Scientist: The target is bacterial metapyrocatechase: MTHPTHSAVNVSKVGYVGFETPDLDRLVDYYTNVLDFVLVERSADQAYLTTTFDHHSVVLERAETKRARSFVGYQIEEDLDSAERRLRDSGYEVRRRSDIAPSTPDVLIVAEPMSGTPLHLYDAQSGTGATGYTPLRPTKLGHVAAFTPDLKRQQSFYQDLLGFKWSDTVADFFVFLRCNTDHHAANFMASTKYSGMHHVAYETRDLDHLQSLLDHLASRDTRLEWGPGRHGPGHNVFTYHRDPDGNNIELFTQLDQMADEALGYFEPRPWHQDFPQRPKTWEADIAAINSWGGPIVPQQLDH

The starting minibinder is: VETRSTFIYIHDFDSFEELREFLKSEFPDVRDKDEVYVLYAHKETRIHDDDTFNAAKNFFGEDEEIQIVVVLQ

The two are predicted to dock like this:
């Protein structure tokens, strides 16, 4: 069976992530008072929070068990009627929902084959998001990282169906995929032991913004679990902490950019070792994980 | 994928349709079916009606120049 010569749809960004939470009030408080997100809309069972003028970057849903399930929203370049038809022609069951949020247009839902994770494919959101900037609020949702039992199949699904492009691989167990100029928006780690989301990442504008947000986190008794450091793939400065539900949260800046796909390299930075920096397979070593030194902490190796 | 790009002050426009007519005048090959995006933080956010246009307008300041990307269908 041959793969298509081009994808069924073309994702242009990771737009939102969804979490189930046993304590909606507590997690809303974290997003608003610790991360400085804007609460756009709330009911007894759901909250919609954003960093931008989109209606939501984060969707919280009340549930009986902590981190029972997540979902991911991808903006696509196609109109939804064309996208629905092309996804069905590729052999996928597609649900179309108009009730994701009161002011959110229709969304197509496809289950990720290996995990069953609902993927929400949308062409636009409502215009009731944030108004203006703040000193602390992250600029965007940057990426979602998850475990997969079959890394090659996961990569092929994202590339062949959704139009992602390969950015980097670490050894044979960690893949980084892009859908715009950012080095990655979707990351997958091979595991037969763990499943589901590993982390979600929010961008800060620069190091000064990151430092200010870290000091704010500290003033709210939120401590880093790991970092600051610099990852090898994508060369972003990273920090990791846990939200009140134990979800793994990355705050980052300085992610590599592929401004021209035809040239095929990431824009040079002073901390790059390759000139030009191109997609590659990295050796699995501590320096590739954190070039500033210091090993990955045991808590980041779990689930 | 073929795109057109320009910089605007979003507050110079009163509606999405006014913005779209401007883009069609700036780029002869742009049509109503083509998709309009605001570029922010290296990500493209689609706008396609007055609600999404006004959300962007309320987000950006009056003196702020922003980049618009049109994706040709």

Colleague: The structures and the effects of each sequence change are all computed, not measured.

Scientist: What does Y37F/A41Q do to the binder?

Colleague: Computed binding drops sharply. Y37, in strand 2, grazes target S12 and Q75 through E77, while loop residue A41 makes a backbone hydrogen bond to target K140. The variant cannot be placed reliably, so its contacts are unknown.

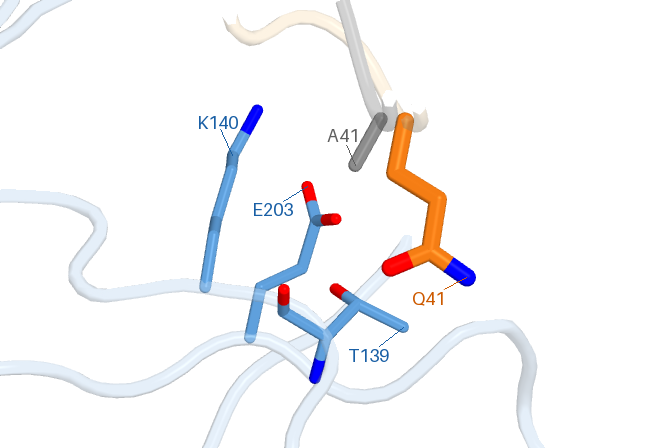
A41Q overlaid on the baseline pose, with the old side chain gray, the new one orange, and target T139, K140 and E203 blue. Here and below, any dashes link polar atoms that lie close in one sampled model; some don't hold up in repeat predictions, and the text doesn't count them.

Scientist: And E35Q/A55R?

Colleague: It is much less likely to bind, by the model, and has no dependable pose. In the baseline, E35 in strand 2 rests against target E77, and A55 in helix 2 against target G127. Arginine may be too bulky there.

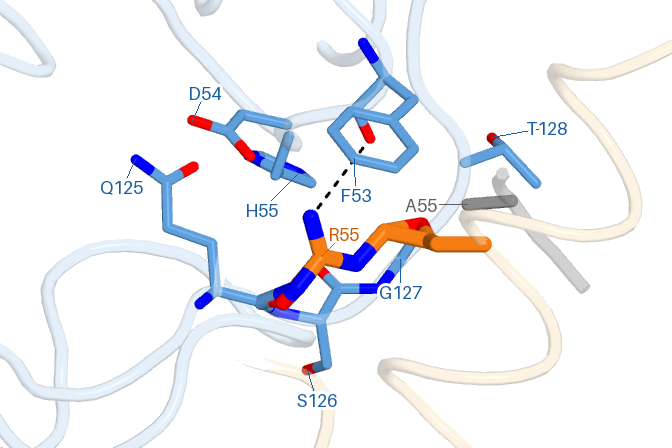
A55R near target F53, S126, G127 and T128.

Scientist: How about H42Q/D51S?

Colleague: That pair is predicted to be strongly deleterious. Loop residue H42 hydrogen-bonds to target Q257, and D51 in helix 2 brushes target G127. With no trustworthy complex for the variant, the cause is unclear.

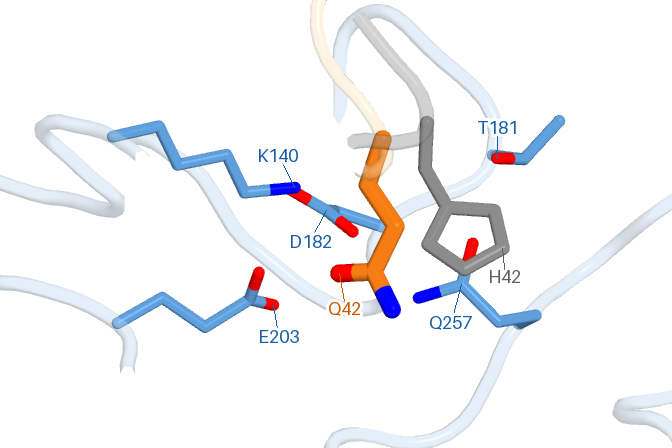
H42Q overlaid on the baseline pose, near target T181, D182 and Q257.

Scientist: What happens with F59G/F60L?

Colleague: Expected affinity falls steeply, and no convincing pose emerges. F59 in helix 2 lies against target T52, F53, A130, G132 and Y133, and the binder's F60 also meets target F53. Removing both rings probably strips away much of this packing.

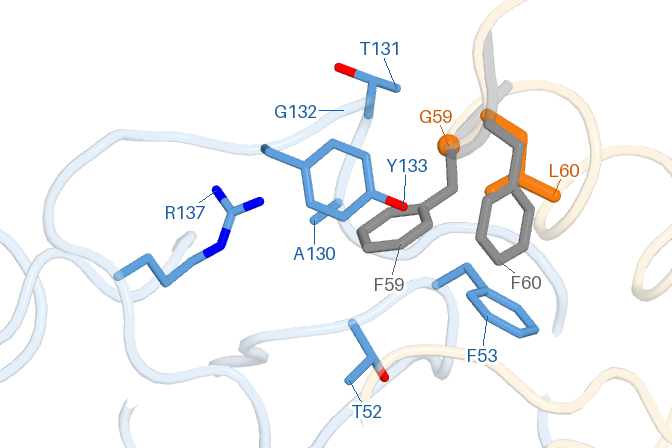
F59G/F60L overlaid on the baseline pose, near target T52, F53 and A130 through Y133.

Scientist: And E44N/H48I?

Colleague: Computed binding goes far down, leaving the placement uncertain. E44 in strand 3 bonds through its backbone to target Q75, and loop residue H48 touches target A124. Asparagine should ease repulsion from target E77, but any such gain is outweighed.

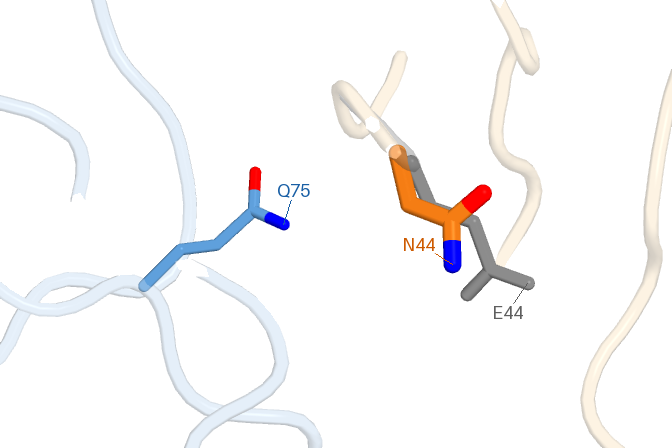
E44N overlaid on the baseline pose, beside target Q75.

Scientist: What about R46A/F60Y?

Colleague: This is expected to reduce affinity greatly, with no reliable pose. R46 in strand 3 forms a salt bridge with target D123, which alanine cannot do. F60Y adds a hydroxyl to a ring touching target F53. Either could be responsible.

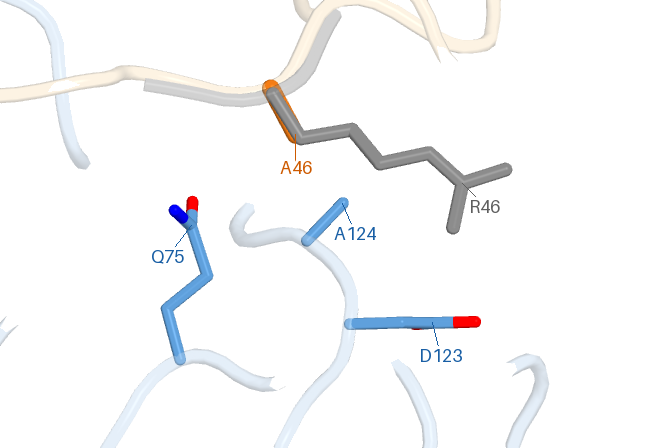
R46A overlaid on the baseline pose, near target Q75, D123 and A124.

Scientist: How does K43L/Q73R fare?

Colleague: Computed binding rises sharply, making this the new baseline. In strand 3, L43 gives up lysine's hydrogen bonds to the backbone of target V14 and L141 but still nestles against target K13 and K140. Removing a positive charge beside two lysines plausibly helps. The binder's terminal R73 also gains a hydrogen bond to target E77's backbone, so the credit cannot be assigned.

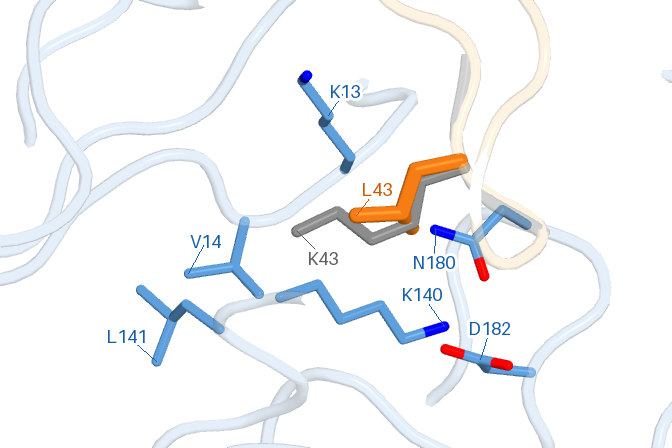
K43L among target K13, V14, K140 and L141.

Scientist: From there, what does Y40L/A56V do?

Colleague: By the model, the design becomes far less likely to bind and has no clear placement. Y40 in strand 2 contacts target T52 and T139, and A56 in helix 2 sits against target F53. Leucine may lack the ring's reach, or valine may crowd its site.

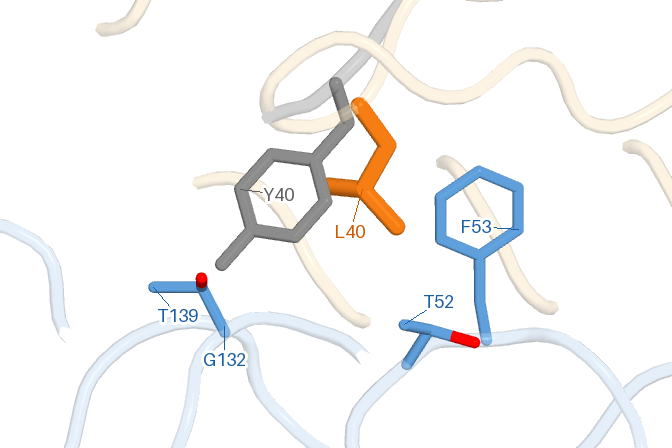
Y40L overlaid on the baseline pose, near target T52, F53 and T139.

Scientist: And A41Q/E44D/D51S?

Colleague: The predicted effect is strongly deleterious. Q41 hydrogen-bonds to target Y133, replacing alanine's backbone bond to target K140. Binder D44 and S51 keep their predecessors' bonds, but R46 loses its backbone bond to target Q75, suggesting that strand 3 sits less well.

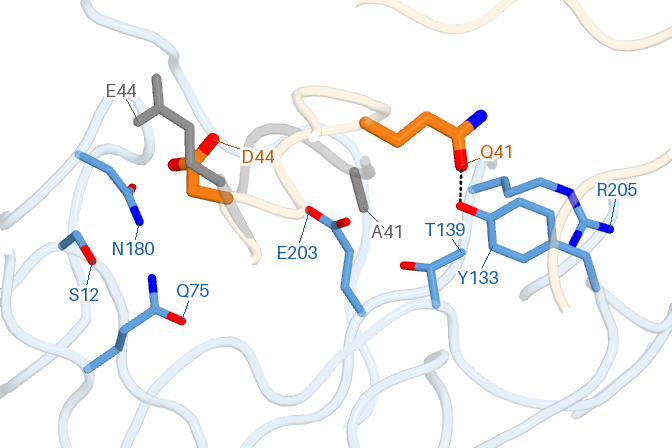
A41Q/E44D with target Q75, Y133 and T139.

Scientist: What about Y37V/A41L?

Colleague: Computed binding falls a long way. V37 loses tyrosine's light contact with the target, and L41 leans on target Y133 instead of bonding to K140. Binder R46 again loses its bond to target Q75. Larger residues at binder position 41 may displace the loop, though none is tested alone.

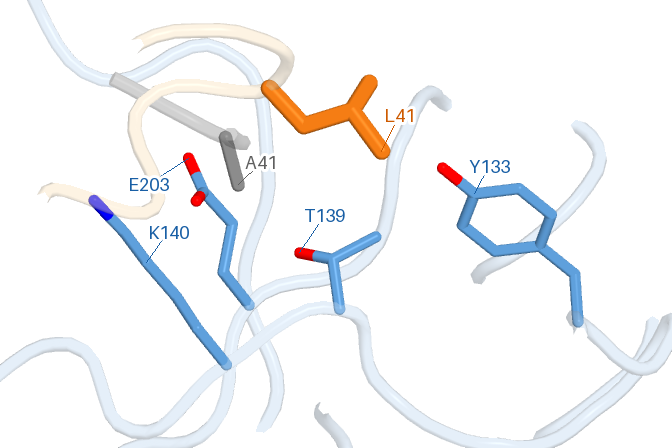
A41L near target Y133, T139 and K140.

Scientist: How does V1G/L43A/E44R turn out?

Colleague: It is expected to reduce affinity substantially. The pose shifts, and the binder's first residue loses its faint contacts. A43 touches target K13 but no longer K140, which also loses its bond to binder A41. R44 keeps the backbone bond to target Q75 and adds a hydrogen bond to target D123's backbone. Losing hold of target K140 may be the costly part.

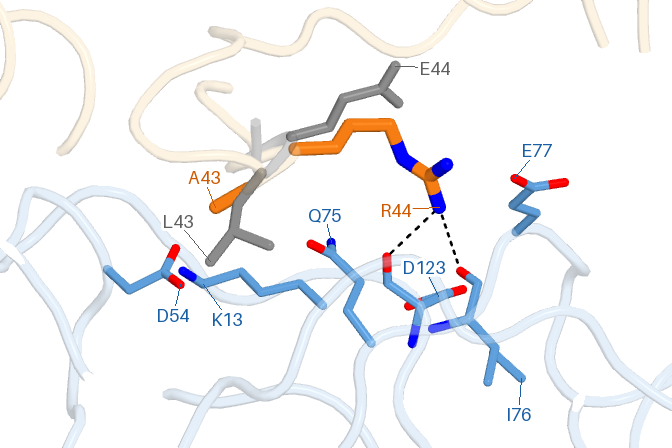
L43A/E44R near target K13, Q75 and D123, with the old binder laid onto the new pose.

Scientist: And H42N/E44R/R73Q?

Colleague: This is predicted to be beneficial and becomes the baseline. N42 touches target Q257 as histidine does, R44 keeps the backbone bond to target Q75, and the restored Q73 gives up arginine's bond to target E77. Swapping glutamate for arginine near that acidic residue may help, although the contacts don't settle it. The previous round's loss therefore seems unlikely to come from E44R alone.

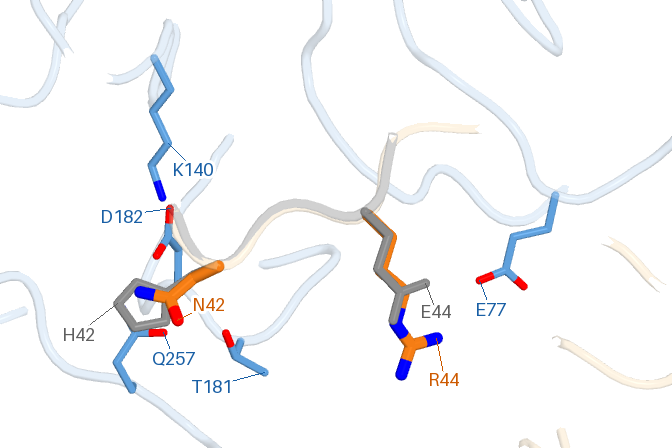
H42N/E44R with target E77, K140 and Q257.

Scientist: What does V1K/T45N/F59H do?

Colleague: Modelled binding goes steeply down. K1 only skims target E77 and E78, and N45 in strand 3 preserves threonine's hydrogen bond to target K13 and contact with F53. H59 keeps the backbone bond to target G132 but loses packing against target T52 and A130 through G132. The smaller, more polar ring probably fills this site poorly.

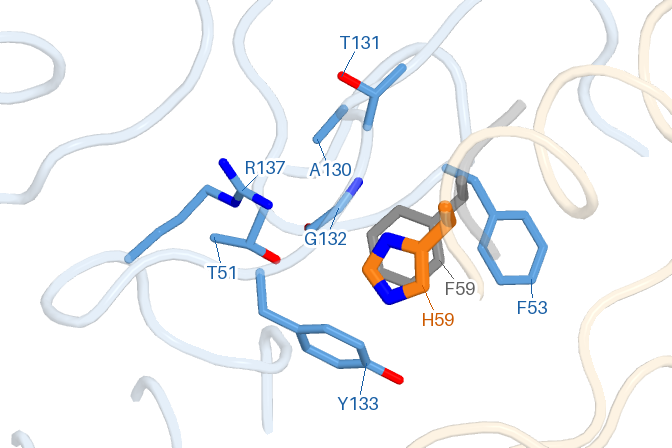
F59H near target F53 and A130 through Y133.

Scientist: How about E35F/L43S?

Colleague: The model finds it more likely to bind, so both mutations join the baseline. Where E35 only grazes target E77, F35 spreads across target E77, E78, D79 and D123, offering a broad surface without a repelling charge. S43 still touches target K13 and now hydrogen-bonds to K140, while binder R44 gains a salt bridge with target E77. Either mutation could drive the gain.

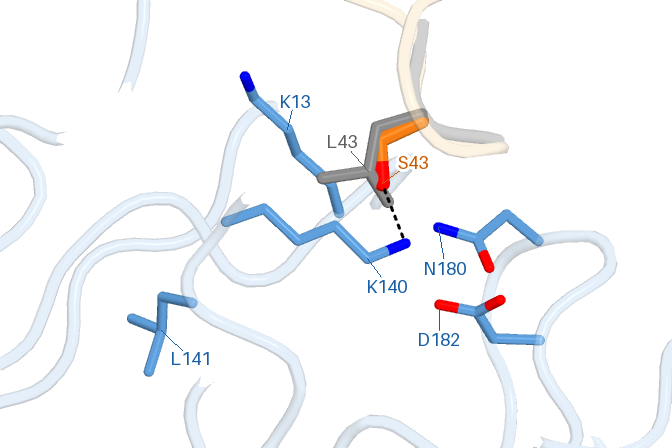
L43S near target K13, K140 and N180.

Scientist: And T52D/A55L/F59L, in the binder's helix 2?

Colleague: Predicted affinity is greatly reduced. D52 trades contact with target S126 for F53 and a bond to G127's backbone, and L55 reaches beyond target G127 to F53 and T128. However, L59 keeps only target F53 and T131, losing the backbone bond to G132. The added contacts apparently cannot make up for the missing phenylalanine.

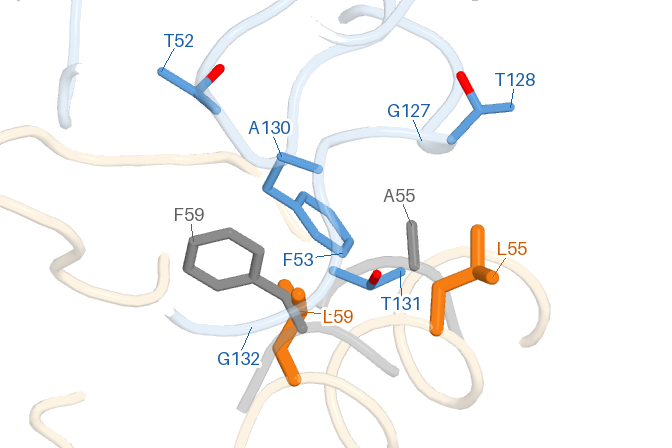
A55L/F59L near target F53, G127, T128, T131 and G132.

Scientist: Which design ranks highest overall?

Colleague: The one carrying E35F/H42N/K43S/E44R, which has a confidently predicted interface and is far more likely than the start to bind, by the model: VETRSTFIYIHDFDSFEELREFLKSEFPDVRDKDFVYVLYANSRTRIHDDDTFNAAKNFFGEDEEIQIVVVLQ

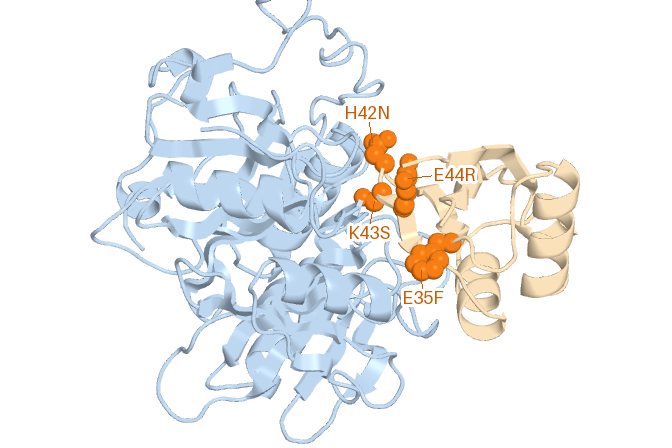
The whole final complex, with the target pale blue, the binder pale orange, and side chains that differ from the start as orange spheres.

Scientist: So what does this target want from a binder?

Colleague: The predictions favor hydrophobic packing around target F53, supplied by binder V38, A56, F59 and F60, with Y40 against target T52 and T139. Phenylalanine at binder position 59 looks especially important, since variants with glycine, histidine or leucine there all rank far lower.

They also favor backbone hydrogen bonds from binder positions 44 and 46 to target Q75, and from a small A41 to target K140. Arginines at 44 and 46 pair with target E77 and D123, and binder F35 covers the same acidic patch. Beside target K13 and K140, binder position 43 does best uncharged and touching both, as serine or leucine does. Binder N42 and T45 add hydrogen bonds to target Q257 and K13.

On the binder, the predictions argue against enlarging residue 41, removing the rings at 40, 59 and 60, and placing like charges opposite the target's. Every round combines mutations, so each single-position preference remains an inference.